Engineer: What is the target?

Analyst: A bacterial ferredoxin, a small iron-sulfur electron carrier. The site combines acidic helical stretches with neighbouring loops.

Engineer: The target sequence is: MPTIIFHSPDGSSHKVDARVGASAMETAVKVGVPGIVAECGGALSCATCHVFVDSAWIAATGIADEFEDEMLDDAETPRTPTSRLSCQIRVTDDLDGLELTIAPEQ

The starting antibody Fv is: VH: EVQLVESGGGLVQPGGSLRLSCAASGFTFRNHWIHWVRKAPGKGLEWVARIGIRKQITRYADSVKGRFTISADTSKNTAYLQMNSLRAEDTAVYYCSRPNDFDPRALEYWGQGTLVTVSS VL: DIQMTQSPSSLSASVGDRVTITCRASQDINIHLAWYQEKPGKAPKLLIYSADTLQSGVPSRFSGSRSGTDFTLTISSLQPEDFATYYCQQGGGLTWTFGQGTKVEIK

Folding the sequences together gives this model.
Amino acid sequence: MPTIIFHSPDGSSHKVDARVGASAMETAVKVGVPGIVAECGGALSCATCHVFVDSAWIAATGIADEFEDEMLDDAETPRTPTSRLSCQIRVTDDLDGLELTIAPEQ
Amino acid sequence: EVQLVESGGGLVQPGGSLRLSCAASGFTFRNHWIHWVRKAPGKGLEWVARIGIRKQITRYADSVKGRFTISADTSKNTAYLQMNSLRAEDTAVYYCSRPNDFDPRALEYWGQGTLVTVSS
Amino acid sequence: DIQMTQSPSSLSASVGDRVTITCRASQDINIHLAWYQEKPGKAPKLLIYSADTLQSGVPSRFSGSRSGTDFTLTISSLQPEDFATYYCQQGGGLTWTFGQGTKVEIK
């Protein structure tokens, strides 16, 4: 199983086993990682699963498309070039060890 | 069970107006997008508009921009398509649709459709 | 607007045939391509989303693939119930578009 490392705003880290085909948001919510709200459940109608992708992982996760990009402008913590909505990051074997920092406000 | 039911179609003259309704049930309406897609006689499918219910974000096809308005009333679990300045080419069966749970860019749930005829 | 060029516009095939339908996007849409089946008097049915992911309840003889901006729907062994019109739809932009459709007729 691939693993994802979530860095919470308080400095703690959470290493979570992920199922291939699940989203990073689903992975975090399933085990109760603090800081992910996911109010819309991944329907891309909110911006409450905002994360920053570690620089080593940008190429592997890609960039937001126009639809996700539109919603990122609505995020409570202002977006950066590394911002994604974690419901739009699908877990693959190539993402084993993915590092995500949870935005401090959702 | 997710259900979408369109209503409000009918016969209208060119330049007239009509409002379509899309009554939704079986899911949390506020958390989703509602789309309108139409099929004109002898033509293919055409995407018309979408609304994100929570943030009230709207997008329109160029063919209807400025004439059609998509809206929603969360207290009634209903989306609307207000169609103004209607033209003969707006004649179609109009469907409302909600995206797939795993890909918000694909339309899984559809109503039965409502016919709009624009004719003198 | 992102244009979707779908081909062919129609085809005739026999039960058991392998059928392929293609769509080309006018610009990069990543994997954001869906395929639909439409039968007369019925709402469209989602078959494939995210270019190659089979919708729940859709038979495994349907598959999708992507090569750059070229997308293919394949029916590996055509069945009598597959007589329908098929559409691709892009969701890569802020506005969405469908291909022109492909009518599949049984010989």

Analyst: Numbering is sequential along each chain. H: and L: mark the antibody's heavy and light chains, and unprefixed residues are the target's. All structures and outcomes here come from computation, not experiment.

Engineer: Give a verdict on H:R105H: tighter, looser or the same predicted binding?

Analyst: About the same. This CDR-H3 arginine forms a salt bridge with D65, rests on F67 and hydrogen-bonds to Q88. Histidine keeps only a D65 hydrogen bond, which apparently suffices. The start remains the working design.

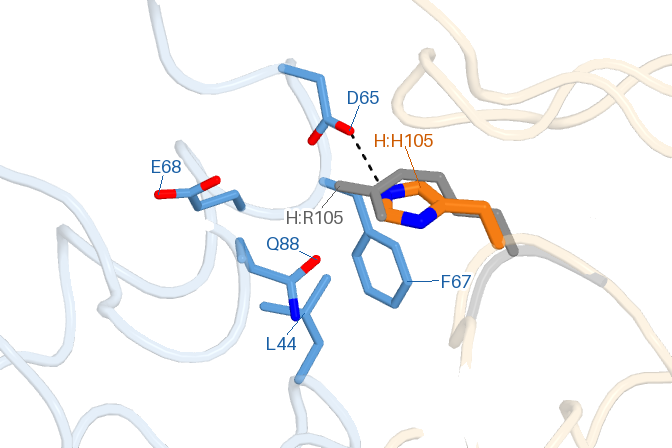
H:R105H near D65, F67 and Q88, with the old side chain gray, the new one orange and target residues blue. In every panel, a dashed line is a polar contact in that particular model; the text follows the consensus of the predictions, so the two can differ.

Engineer: Are H:R50N, H:F102L, H:P104S and L:G92N together harmful or helpful?

Analyst: Very harmful, the predictions say. No reliable pose emerges. Originally H:R50 pairs with E70, H:F102's backbone bonds to R90, H:P104 lies against A43, L44 and F67, and L:G92 grazes the target. No single mutation can be blamed.

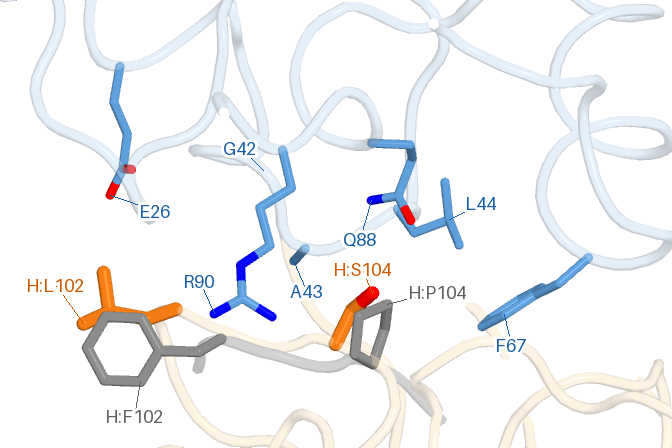
H:P104S and H:F102L near A43, L44, F67 and R90.

Engineer: Is a variant with H:R54Y, H:R105S, L:G92R and L:G93P predicted to bind better?

Analyst: No, predicted far worse, with no dependable placement. It removes salt bridges to E39 and D65 and replaces two flexible CDR-L3 glycines, and either could matter.

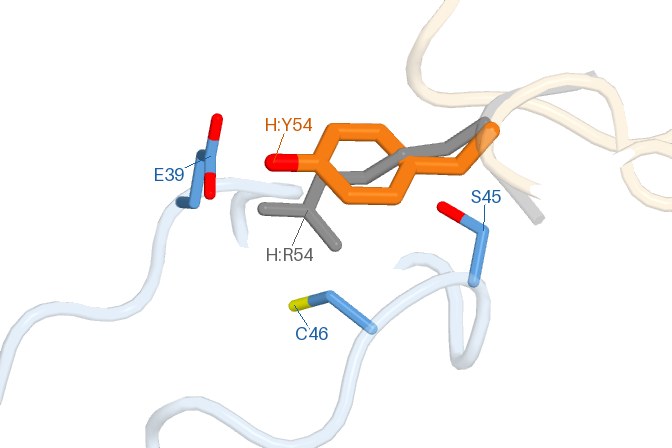
H:R54Y laid onto the earlier pose, near E39, S45 and C46.

Engineer: Your verdict on H:P104Q?

Analyst: About the same predicted binding. Glutamine stays against A43 and L44 and trades the F67 contact for hydrogen bonds to Q88 and the G42 backbone. The exchange seems even, and proline stays.

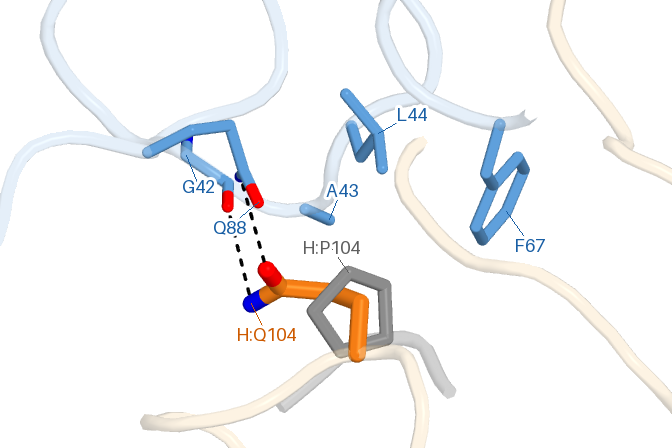
H:P104Q near G42, A43, L44, F67 and Q88.

Engineer: Do H:N31D, H:I57A, L:G93F and L:L94V harm or help?

Analyst: They are predicted to do great harm, leaving the pose uncertain. H:N31 bonds to the E39 backbone, where aspartate may be repelled. The side chains touching M71 (H:I57) and E66 and E70 (L:L94) also shrink, while L:G93 gains bulk.

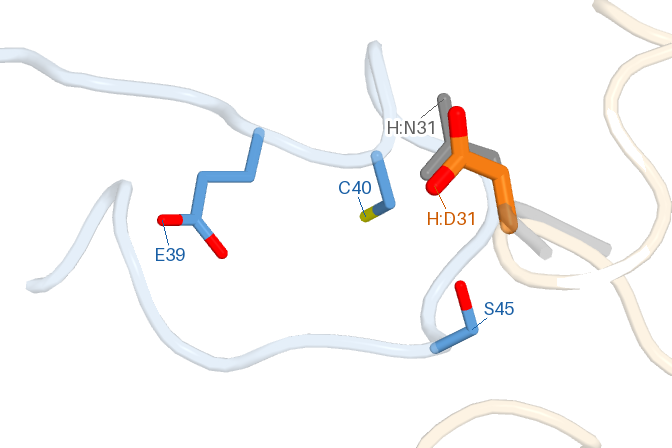
H:N31D near E39, C40 and S45.

Engineer: Is H:R50S predicted to be the better binder?

Analyst: No, predicted worse, without a trustworthy pose. This CDR-H2 arginine lies against F67 and pairs with E70. Serine is short and neutral, so it probably supplies neither contact.

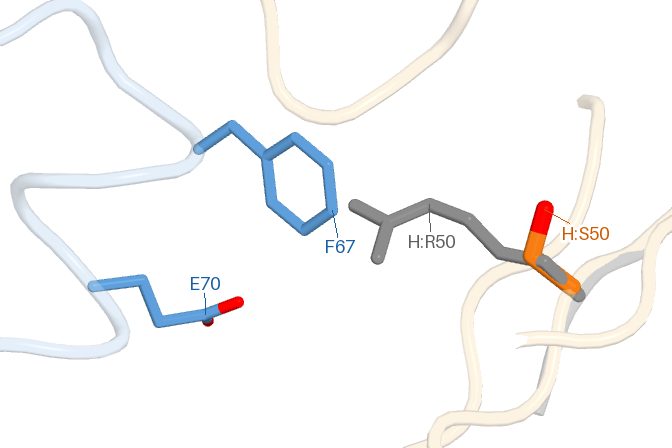
H:R50S near F67 and E70.

Engineer: Tighter, looser or the same with H:R50D and H:K55D?

Analyst: Much looser, by prediction, and no convincing complex forms. The original residues make salt bridges with E70 and D74. Aspartates would plausibly turn both attractions into repulsions.

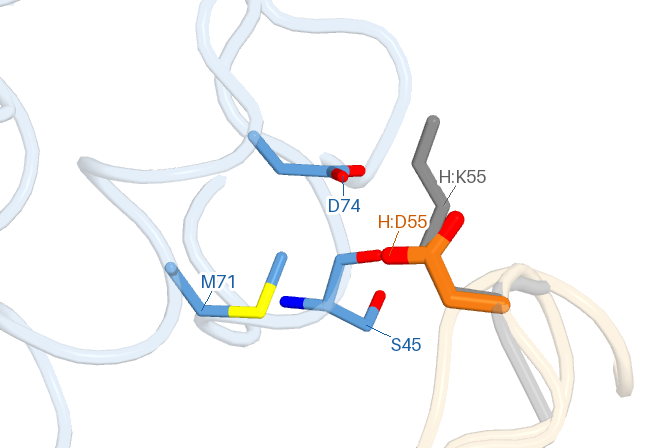
H:K55D laid onto the earlier pose, near S45, M71 and D74.

Engineer: Are H:R30Y, H:N31S, L:H32K and L:G93K harmful or helpful?

Analyst: Neither, apparently, in the model. The lysines form salt bridges with D65 and E66. However, H:Y30 finds no steady partner, and H:S31 keeps the backbone bond to S45 while losing E39 and C40. Gains and losses may cancel.

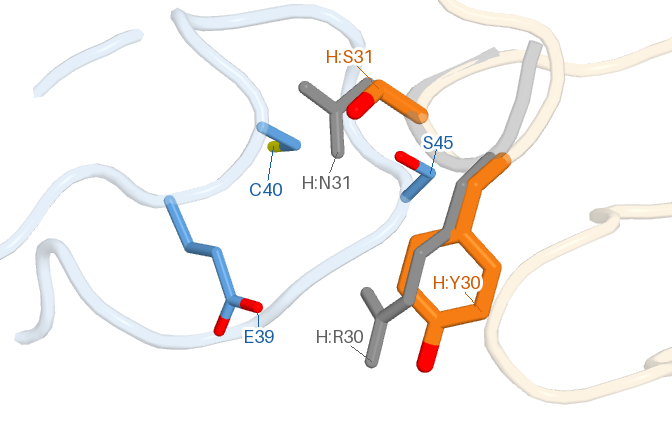
H:N31S and H:R30Y near E39, C40 and S45.

Engineer: Is H:R54I predicted to bind better?

Analyst: Yes, predicted far better. Isoleucine gives up the E39 salt bridge but still touches E39 and C46, and adds S45. H:W33 and H:K55 now reach M71, and H:K55 bonds to the D74 backbone. A compact hydrophobic side chain may seat CDR-H2 more snugly in this pose. This becomes the working design.

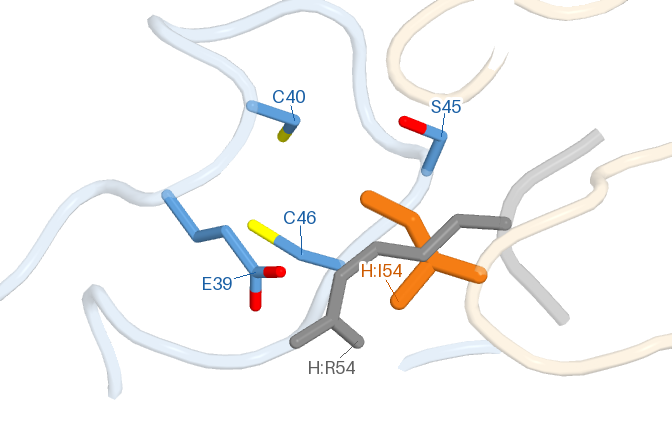
H:R54I near E39, C40, S45 and C46.

Engineer: What is the verdict on H:H32F with L:G92A?

Analyst: Predicted tighter. Both original residues only brush the target. Now phenylalanine rests on A43, while alanine meets D65 and makes backbone hydrogen bonds with E66 and F67. That seems to outweigh losing H:N31's bond to E39. Both mutations carry forward, with the credit undivided.

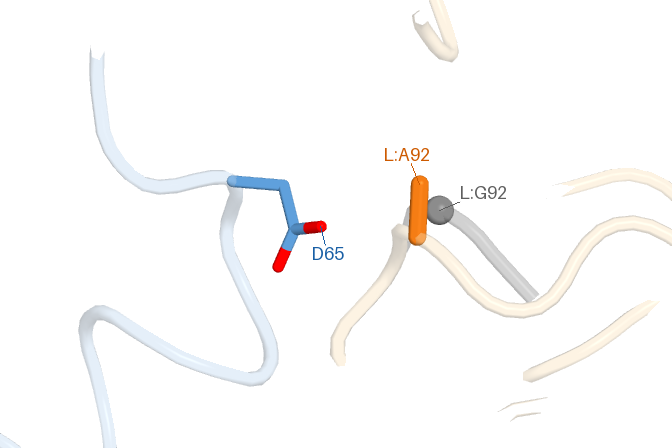
L:G92A beside D65.

Engineer: Harmful or helpful: L:G93D with L:L94I?

Analyst: Harmful, as modelled. Isoleucine still touches E66 but loses leucine's E70 contact and backbone bond to E66. The aspartate hardly engages and adds negative charge near an acidic helix, so either may contribute.

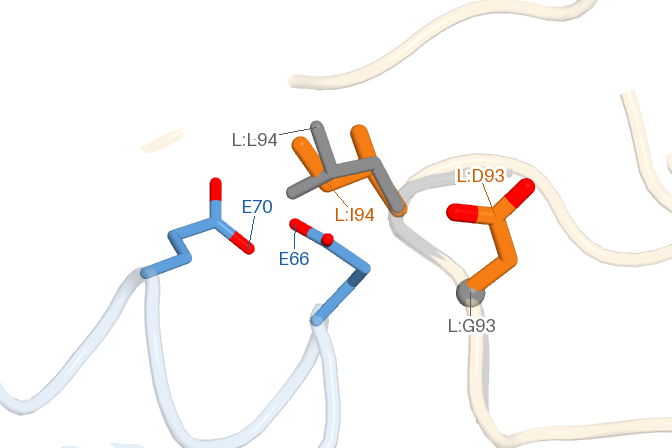
L:L94I and L:G93D near E66 and E70.

Engineer: Is H:P104Y predicted to improve binding?

Analyst: No, predicted far worse. Tyrosine trades L44 for G42, while H:F32 leaves A43 and H:K55 leaves M71. Since glutamine is tolerated in the starting design, the bulky ring is a likelier problem than losing proline.

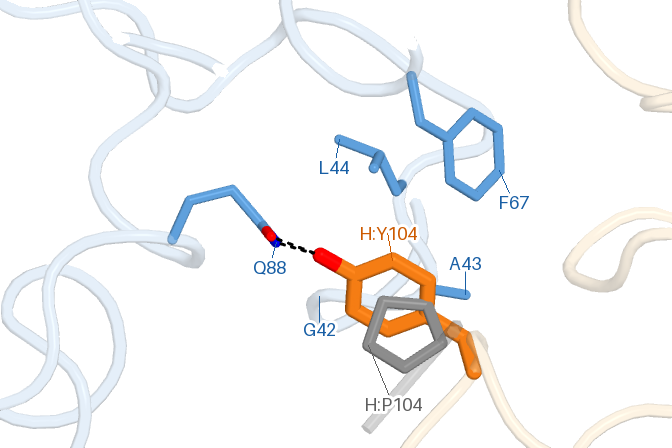
H:P104Y near G42, A43 and L44.

Engineer: Give a verdict on H:R30A, H:I57P, L:G93A and L:L94M.

Analyst: Predicted much looser. H:R30's salt bridge with E39 in the working design disappears. Proline abandons E70 and M71, methionine loses E70, and L:A93 remains peripheral. Neighbouring H:I54 and H:K55 also shed contacts, suggesting a disturbed CDR-H2.

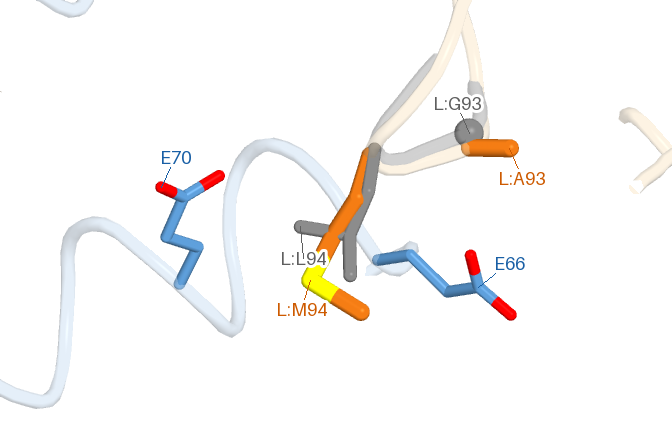
L:L94M and L:G93A near E66 and E70.

Engineer: Do H:R30P and H:R105Y help or harm?

Analyst: Harm, according to the prediction. Proline loses E39. Tyrosine lies against L44, D65 and F67 and hydrogen-bonds to D65, but drops Q88. Two salt bridges vanish, and the extra packing apparently cannot compensate.

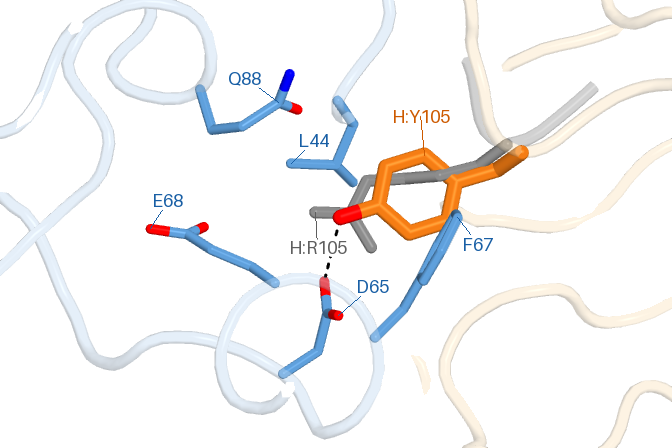
H:R105Y near L44, D65, F67 and Q88.

Engineer: Is H:R50H with H:I57E the better predicted binder?

Analyst: No, predicted worse. Histidine keeps F67 but loses the E70 salt bridge. Glutamate replaces packing on E70 and M71 with a negative charge close to E70 and D74, which probably repel it.

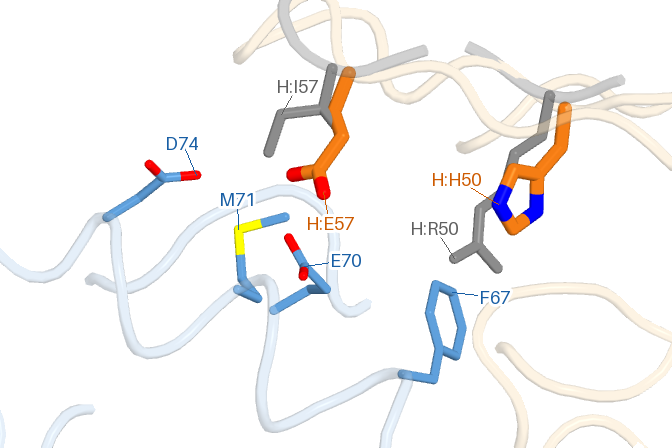
H:I57E and H:R50H near F67, E70, M71 and D74.

Engineer: Tighter, looser or the same with H:N31H, H:I54R, L:H32N and L:W96M?

Analyst: Predicted tighter, and the pose shifts. The restored arginine leaves isoleucine's spot by E39, S45 and C46, bonds to the A47 backbone and lies along D74, A75 and E76. H:H31 swaps C40 for T48, and H:R30 switches from E39 to E76. L:N32 loses the D65 hydrogen bond, while L:M96 keeps F67. Arginine's new surroundings may explain why it now fits, though no mutation is isolated. All four enter the working design.

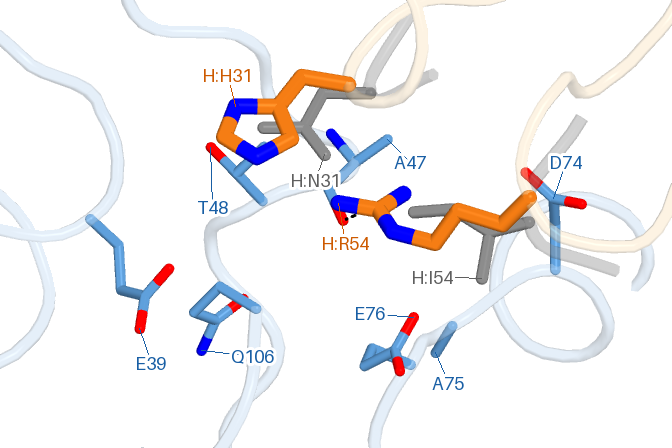
H:I54R and H:N31H near A47, T48, D74 and E76, with the old binder laid onto the new pose.

Engineer: Are H:W33Y and H:R54Q harmful or helpful?

Analyst: Harmful, the model suggests. Tyrosine keeps M71 and D74 but replaces tryptophan's packing on E70 with a hydrogen bond to its backbone. Glutamine loses A47 and A75, and contacts with C46, E66 and F67 lapse elsewhere. Smaller side chains may support this pose less well.

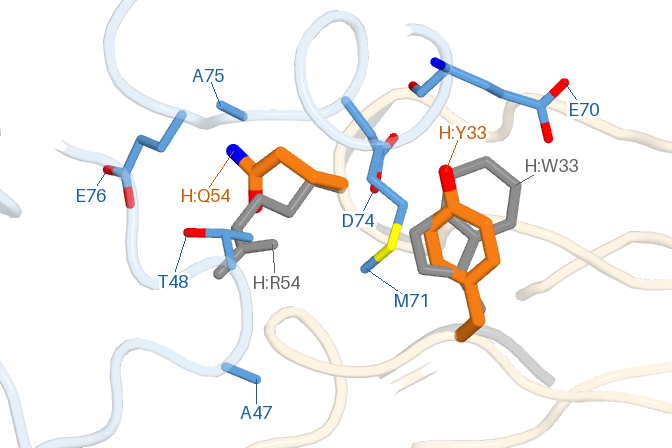
H:R54Q and H:W33Y near A47, E70, M71, D74 and E76.

Engineer: Is a variant with H:F32L, H:W33V, H:R105Y and L:L94Q predicted to bind better?

Analyst: No, predicted far worse, with no credible pose. It removes the rings resting on S45 and on E70, M71 and D74, along with the D65 salt bridge and the leucine against E66 and E70. Those losses probably add up.

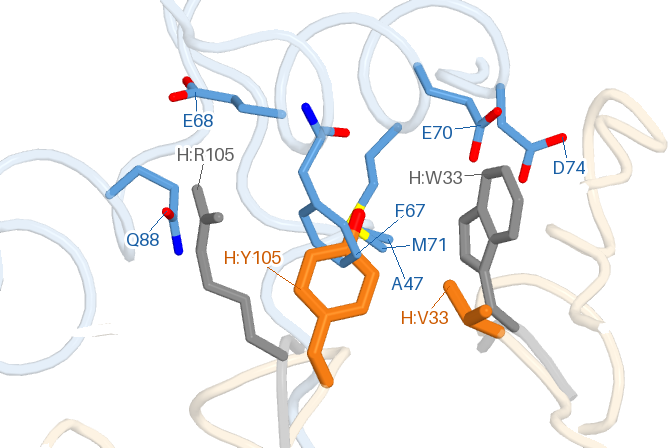
H:R105Y and H:W33V laid onto the earlier pose, near F67, E70, M71 and Q88.

Engineer: Which design is best overall?

Analyst: The one carrying H:N31H, H:H32F, L:H32N, L:G92A and L:W96M, with arginine back at H:54. It is predicted to bind far better than the start, with a confidently modelled interface.

Its sequence is: VH: EVQLVESGGGLVQPGGSLRLSCAASGFTFRHFWIHWVRKAPGKGLEWVARIGIRKQITRYADSVKGRFTISADTSKNTAYLQMNSLRAEDTAVYYCSRPNDFDPRALEYWGQGTLVTVSS VL: DIQMTQSPSSLSASVGDRVTITCRASQDININLAWYQEKPGKAPKLLIYSADTLQSGVPSRFSGSRSGTDFTLTISSLQPEDFATYYCQQGAGLTMTFGQGTKVEIK

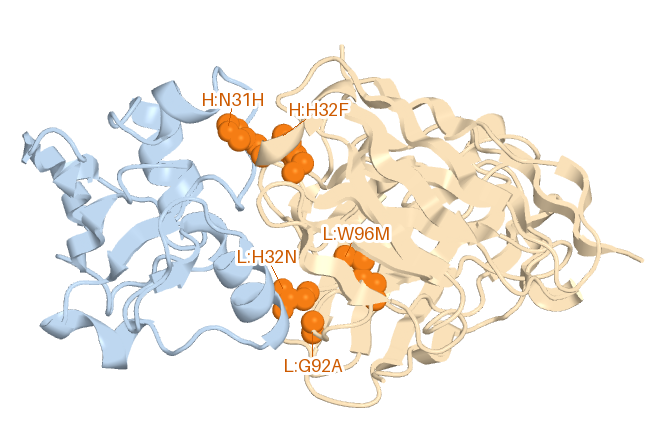
The final complex, target pale blue and binder pale orange, with side chains differing from the start as orange spheres.

Engineer: So what does this target want?

Analyst: The predictions favor positive charges around a hydrophobic centre. H:R50 and H:R59 pair with E70, H:R30 with E76 and H:R105 with D65, although histidine is tolerated at H:105 in the starting design. H:K55 lies against D74.

In the centre they favor aromatic H:W33 on E70, M71 and D74, and compact H:P104 against C46, F67, M71 and C87. Hydrophobic H:F32, H:I57, H:F102, L:L94 and L:M96 extend the packing. H:54 depends on the pose: isoleucine beside C46, arginine beside D74 and E76.

They disfavor losing H:R50 or placing tyrosine at H:104. On weaker evidence from combined mutations, avoid shrinking H:W33, replacing L:L94 or adding negative charge opposite the acidic helices.